The surface of the target that the binder covers is built mainly from β-strands, with smaller contributions from a helix and from loops. Nonpolar side chains lie beside acidic and basic ones, and stretches of strand backbone are open to hydrogen bonding. The target is a CheW-like domain-containing protein from Candidatus Firestonebacteria, and the sequence shown may be one domain of it. CheW-like domains are best known from the signalling assemblies of bacterial chemotaxis. The binder is a nanobody, a single antibody domain that reaches its target largely through three loops, CDR1, CDR2 and CDR3.

Target sequence: MIQEKQFSLLLFSISGNKYFIDINFLLEIIPFQAITRLPGSSEKITGITNYRGQIIGVFDLPQILNITEDKDRKNRIIVVKNNKENFGFAVSRVFEVAYINKDDIKKSYGMFTFIASYKGEEIEVLNPAKISQEEK

Starting binder sequence: EVQLVESGGGLVQPGGSLRLSCVGSGRNFVLLAVGWYRQAPGQEPEFLARITLGGYATYADSVKGRFTISRDLAKSTVYLQMDYLKPEDTAVYYCNAYSSYSPEDAWGQGTQVTVSS

In silico complex, binder last:
């Protein structure tokens, strides 16, 4: 049976943790590049960088997810499309695209849309809308 | 391993239109940027257009306004819509896929476009 409701999820890691993001939210995966700090900005924002002539904000994903940042070097920036402004976040590694059937997901909340079962692990799928929002 | 297959070429009169397709295979094809190139006999290969995973498109000046690149991630396909075709557009058209975070790239075998006056 061919299932039309598959999720195409990019597997990546940051601070020793694996996550998914739906590729339909992505503009590009680029090599890590310098991020300019903005004094006085939110702790959830690392700074800004240039993406194809546009200035985009780069969010601090470990801070947003309340995870302990390890010493792993960030090697890529994932650039995310957003209705208002595109943004990015730096990651340690990018692995592969996983094609996940709806039967292999379960509900989640907060910063995650759902949890997907993949290769014997349960992996949280980021909700890009929650990454870019500022909540009081 | 990524593999690419072009289609949609053929014979068309000047002023006509064609849509070329580049179908990719492989787990990670959808992450790759895909470009279109062409080569006429006795001429150097020419870049035409490129589209990223997220749909960011760039065009060579020679085709801007006449050619449109687009992609359908669900179908693993990139399209080149060619309008207002001229005899000088006659060439073999190739698609190419690569990633800025990986050194590997892939090429299709080409599809012939002939615009006869």

Both chains were numbered sequentially from their first residue. Every structure and every outcome described here was computed, not measured, and whether any of these designs really binds is unknown.

In the starting model, CDR1 of the binder lay along target residues Glu96 to Tyr99, with binder Leu31 against target Leu10 and Val97. CDR2 ran beside target Leu26 to Glu28, and its Tyr56 rested on target Arg52. In CDR3, the side chain of binder Ser100 hydrogen-bonded to the backbone of target Ile29, while Tyr101 lay against target Arg76. Each trial below was compared with the parent sequence, meaning the best design up to that point.

Trial 1 combined Asn28Ser+Tyr56Lys, and predicted affinity fell by a large margin. In the parent sequence, CDR1 Asn28 touched target Glu96 and hydrogen-bonded through its side chain to the backbone of Val97, while CDR2 Tyr56 covered target Arg52. No reliable placement was modelled for the variant. Lys56 would probably have set a second positive charge near Arg52. The parent sequence was kept.

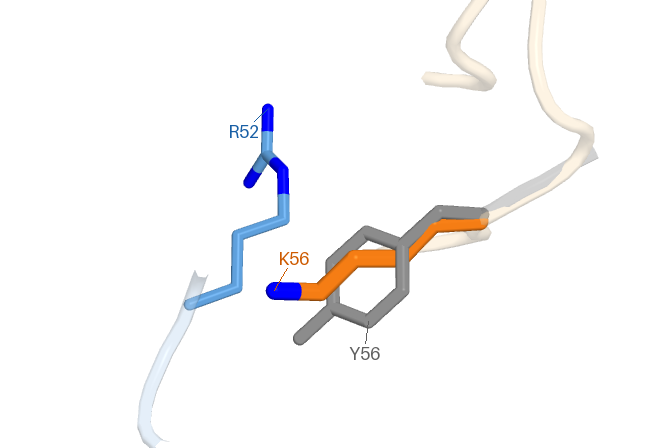
Close-up of Tyr56Lys laid onto the earlier pose, with the old side chain in gray, the new one in orange and target Arg52 in blue. These views use one predicted model apiece and draw its polar contacts as dashes; the text goes by what most predictions agree on, which may be fewer bonds.

Trial 2 tested Leu31Val+Tyr98Asp; the modelled interface deteriorated plainly. Leu31, in CDR1, had met target Leu10 and Val97, whereas Tyr98, in CDR3, had no steady partner. The variant's position on the target was uncertain, so its new contacts could not be read. The shorter Val31 may have filled the nonpolar patch less well. Neither replacement was retained.

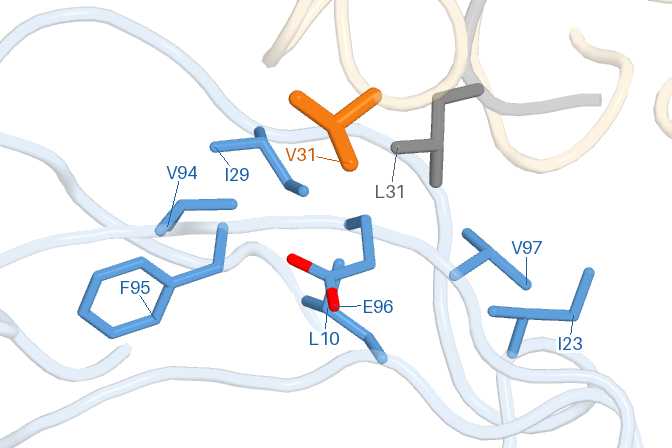
Close-up of Leu31Val beside target residues Leu10, Ile23, Ile29, Val94, Phe95, Glu96 and Val97.

With Leu53Met+Gly54Ser, the pair tested in trial 3, predicted affinity dropped sharply. Both positions are in CDR2: Leu53 sat on target Leu26, and Gly54 shared a backbone-to-backbone hydrogen bond with target Leu27. The model gave no dependable pose for the pair. Glycine has no side chain, so even a small one at position 54 may have crowded this close approach. The parent sequence stood.

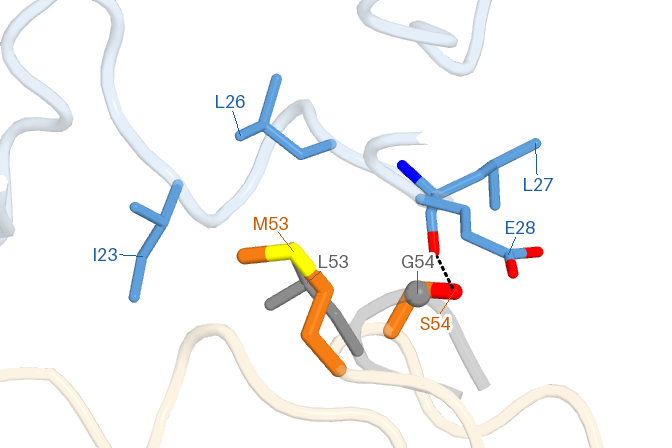
Close-up of Leu53Met and Gly54Ser beside target residues Ile23, Leu26, Leu27 and Glu28.

Trial 4 paired Asn28Lys+Tyr56Phe, and predicted affinity fell, though less severely than in trial 1. The same two parental contacts were at stake, at target Glu96 and Val97 and at Arg52. Lys28 offered a charge opposite to that of Glu96 and Phe56 kept an aromatic ring, yet the binder was not placed with confidence. The contacts do not explain the loss. The parent sequence was unchanged.

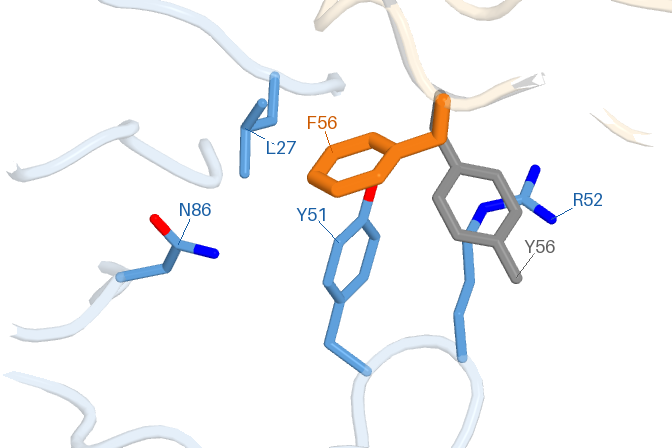
Close-up of Tyr56Phe laid onto the earlier pose, beside target residues Leu27, Tyr51, Arg52 and Asn86.

In trial 5, Arg27Leu+Leu53Tyr made the modelled interface much worse. CDR1 Arg27 had touched target Glu96, hydrogen-bonded through its side chain to the backbone of Val97, and used its own backbone to bond with Tyr99. Leu53 had covered target Leu26. The variant's pose could not be trusted. Leu27 carries no charge to set against Glu96, a likely part of the loss. Both replacements were dropped.

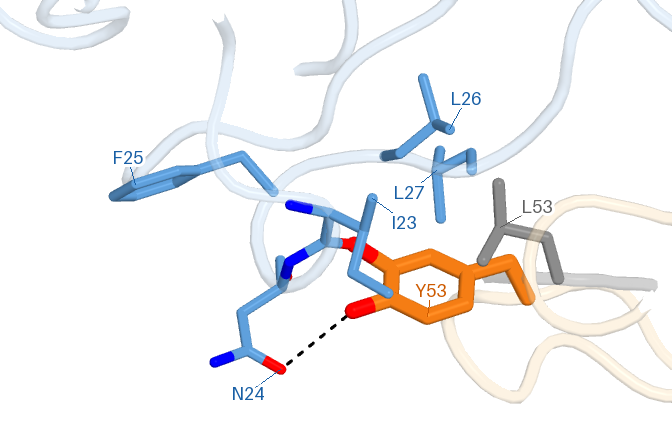
Close-up of Leu53Tyr beside target residues Ile23, Asn24, Phe25, Leu26 and Leu27.

Trial 6 joined Leu31Phe+Gly54Leu, and a large fall in predicted affinity followed. The parental Leu31 contacts with target Leu10 and Val97, and the Gly54 backbone bond with Leu27, were no longer modelled reliably. Both new side chains are bulkier than the old ones, and crowding is a reasonable inference, although the pair does not show which mattered more. The parent sequence remained in place.

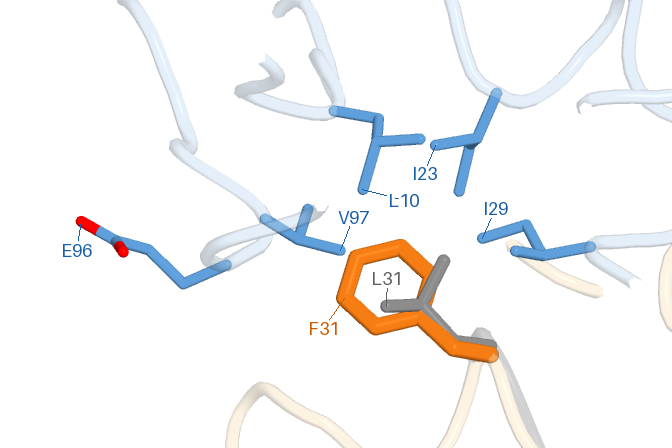
Close-up of Leu31Phe laid onto the earlier pose, beside target residues Leu10, Ile23, Ile29, Glu96 and Val97.

Trial 7 brought together Arg27Ile+Leu53Val; again the modelled interface deteriorated greatly. Arg27 had served target Glu96, Val97 and Tyr99, and Leu53 had served Leu26, but no firm arrangement emerged for the variant. Like Leu27 in trial 5, Ile27 lacked the positive charge that suits Glu96. The smaller Val53 may have added to the loss. The parent sequence carried on.

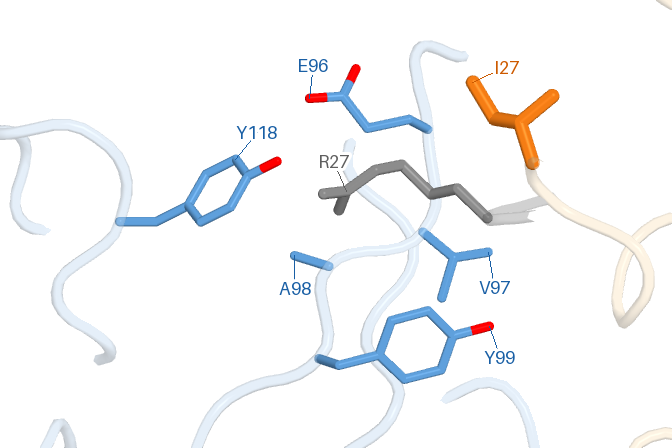
Close-up of Arg27Ile laid onto the earlier pose, beside target residues Glu96, Val97, Ala98, Tyr99 and Tyr118.

Leu53Trp+Ser100Tyr formed trial 8, and predicted affinity fell heavily. Leu53 had rested on target Leu26, and CDR3 Ser100 had hydrogen-bonded through its side chain to the backbone of Ile29. With two large aromatic residues in their place, the binder had no well-defined pose. Their bulk may have been hard to accommodate, but the two effects cannot be separated. Neither was carried forward.

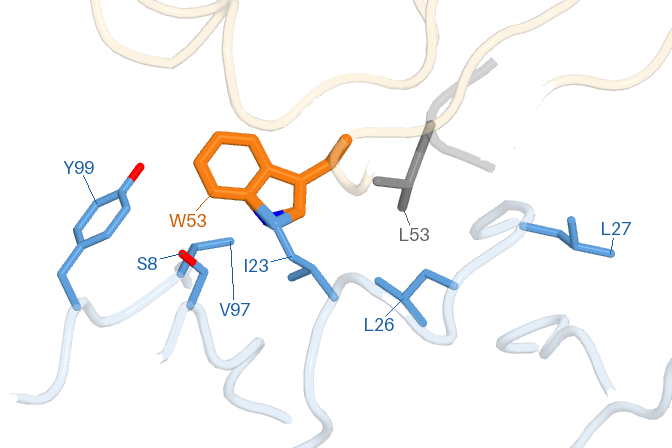
Close-up of Leu53Trp beside target residues Ser8, Ile23, Leu26, Leu27, Val97 and Tyr99.

Trial 9 introduced Ser100Ile+Pro103Asp in CDR3, and the modelled interface improved. Ser100 had bonded to the backbone of target Ile29; Ile100 instead lay against Ile29 and Val94, while its backbone hydrogen-bonded to Arg76. Asp103, where proline had made no steady contact, formed a salt bridge with Arg76. Nonpolar contact and opposite charges plausibly helped, despite the loss of some Arg27 contacts. Both replacements entered the parent sequence.

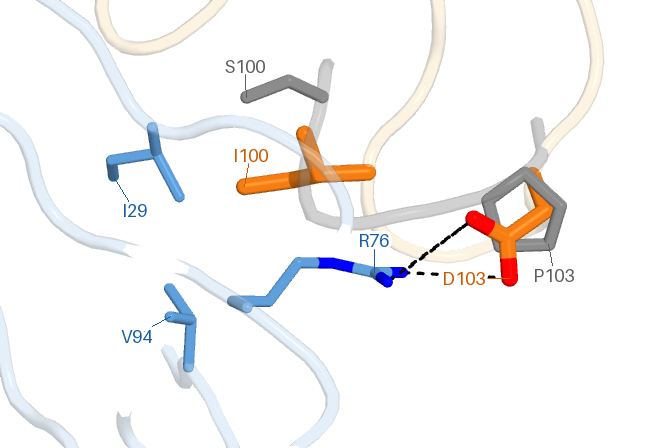
Close-up of Ser100Ile and Pro103Asp, with the old binder laid onto the new pose, beside target residues Ile29, Arg76 and Val94.

Trial 10 added Ala33Ser+Tyr101Phe, and predicted affinity rose. Tyr101 had touched target Phe95 and hydrogen-bonded to its backbone; Phe101 gave up that bond but covered both Val94 and Phe95, a nonpolar setting that probably suits a plain ring. Ser33, in CDR1, made only slight contact with Glu28. Binder Arg27 regained Glu96 and Tyr99, although the Asp103 salt bridge disappeared. Both replacements were kept.

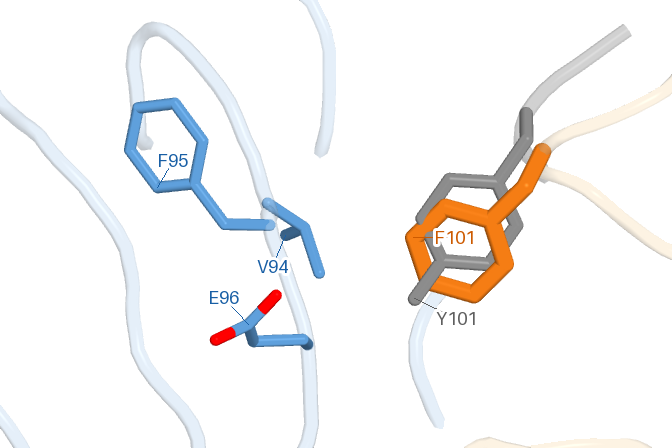
Close-up of Tyr101Phe beside target residues Val94, Phe95 and Glu96.

For trial 11, Thr52Ala+Leu53Ser, the modelled interface deteriorated badly. Thr52 had hydrogen-bonded through its side chain to the backbone of target Leu27; Ala52 kept only the contact with Glu28. Leu53 had lain on Ile23 and Leu26, whereas Ser53 merely grazed Leu26 and Leu27. A small polar residue probably covers this nonpolar spot poorly. The parent sequence was not altered.

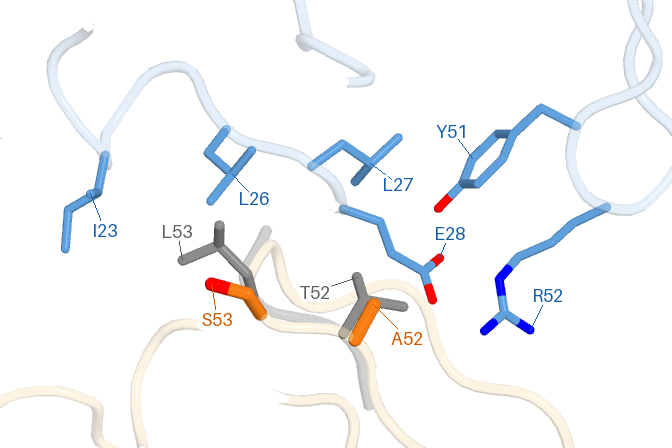
Close-up of Thr52Ala and Leu53Ser beside target residues Ile23, Leu26, Leu27, Glu28, Tyr51 and Arg52.

Trial 12 returned to Leu31Val+Tyr98Asp, now in the altered parent sequence, and this time predicted affinity rose. Val31 left target Leu10 but reached Ile23 while keeping Ile29 and Val97; Phe101 moved onto Leu10 and Glu96. Phe101 may have covered the nonpolar surface that the shorter Val31 gave up. Asp98 had no steady contact, and the Thr52 bond to Leu27 was lost. Both replacements were carried forward.

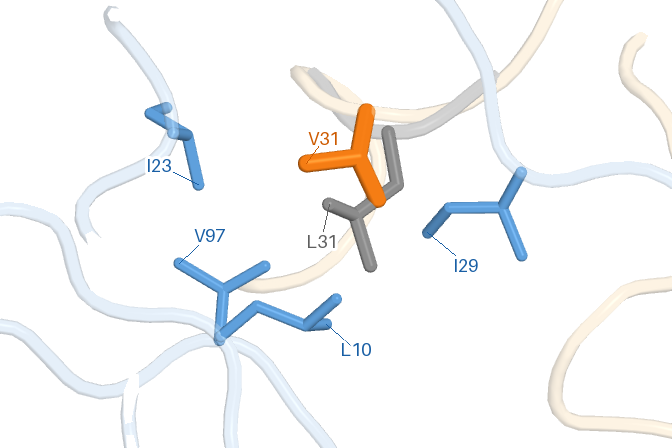
Close-up of Leu31Val beside target residues Leu10, Ile23, Ile29 and Val97.

Trial 13 tried Gly54Leu+Thr58Ile, and predicted affinity fell far below that of the parent sequence. Gly54 had held its backbone-to-backbone bond with target Leu27, while Thr58, also in CDR2, had only skimmed Arg52. The variant could not be positioned dependably. As with the earlier replacements of Gly54, an added side chain may have crowded the strand. Neither change was adopted.

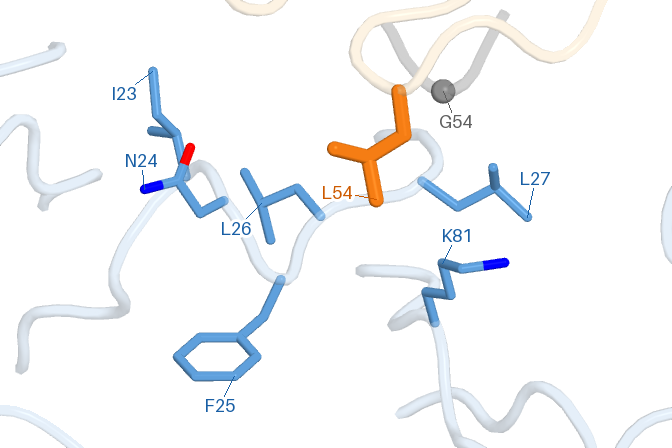
Close-up of Gly54Leu beside target residues Ile23, Asn24, Phe25, Leu26, Leu27 and Lys81.

Trial 14, Leu53Tyr+Phe101Tyr, greatly worsened the modelled interface. Tyr53 kept target Leu26, added Ile23 and hydrogen-bonded to its backbone, so new contacts alone did not secure a gain. Tyr101 kept Val94, Phe95 and Glu96 but lost Leu10, and Arg27 lost Glu96 and Tyr99. The polar hydroxyl of Tyr101 may have suited the nonpolar surroundings less well. The parent sequence was retained.

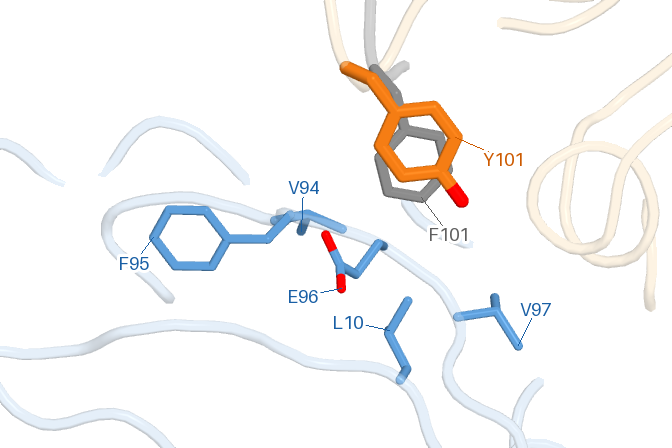
Close-up of Phe101Tyr beside target residues Leu10, Val94, Phe95, Glu96 and Val97.

Trial 15 made Ile100Ser+Phe101Ser, and predicted affinity collapsed. Ile100 had covered target Ile29; Ser100 hydrogen-bonded to Arg76 instead. Phe101 had spanned Leu10, Val94, Phe95 and Glu96, but Ser101 held nothing steadily. The whole binder shifted, and Arg27 lost its contacts with Glu96, Tyr99 and Tyr118. Two small polar residues probably could not replace the lost nonpolar cover. Both were rejected.

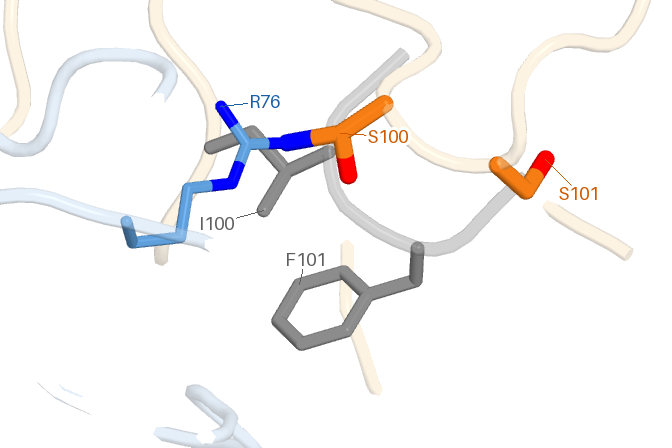
Close-up of Ile100Ser and Phe101Ser, with the old binder laid onto the new pose, beside target Arg76.

The best design overall was therefore the parent sequence left by trial 12, carrying Leu31Val, Ala33Ser, Tyr98Asp, Ser100Ile, Tyr101Phe and Pro103Asp. Its predicted affinity was far above that of the starting design.

Final binder sequence: EVQLVESGGGLVQPGGSLRLSCVGSGRNFVVLSVGWYRQAPGQEPEFLARITLGGYATYADSVKGRFTISRDLAKSTVYLQMDYLKPEDTAVYYCNADSIFSDEDAWGQGTQVTVSS

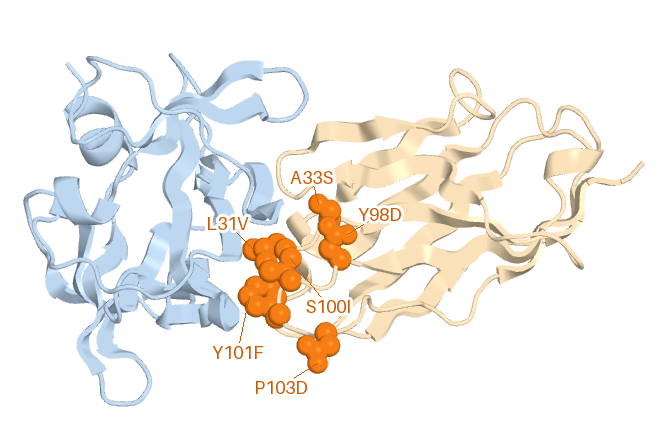
The whole final complex, with the target in pale blue, the binder in pale orange and the side chains that differ from the start as orange spheres.

For this target, the predictions favored a nonpolar CDR3 tip: Ile100 against target Ile29, and Phe101 across Leu10, Val94 and Phe95. Serine at both positions together was strongly disfavored, and tyrosine fared poorly at each in pairs that also changed Leu53. In CDR1, they favored a positively charged Arg27 facing target Glu96, with Asn28 beside it; leucine or isoleucine at 27, and serine or lysine at 28, appeared only in losing pairs. Position 31 called for a modest nonpolar residue, but valine was favored only after CDR3 had changed, a reminder that a replacement should be judged in its own background.

In CDR2, the predictions favored leaving Leu53 on target Leu26 and Gly54 close to the backbone of Leu27. Every pair that altered either one lost heavily, whether the new residue was larger or smaller, though no trial changed either alone. Tyr56 over target Arg52 also seemed worth keeping, with less certainty. The separate contributions of Ser33, Asp98 and Asp103 remained unresolved; the Asp103 salt bridge with Arg76 was absent from the final model. The features to avoid were lost charge opposite Glu96, added side chains at Gly54, and small polar residues where the target offers a nonpolar surface.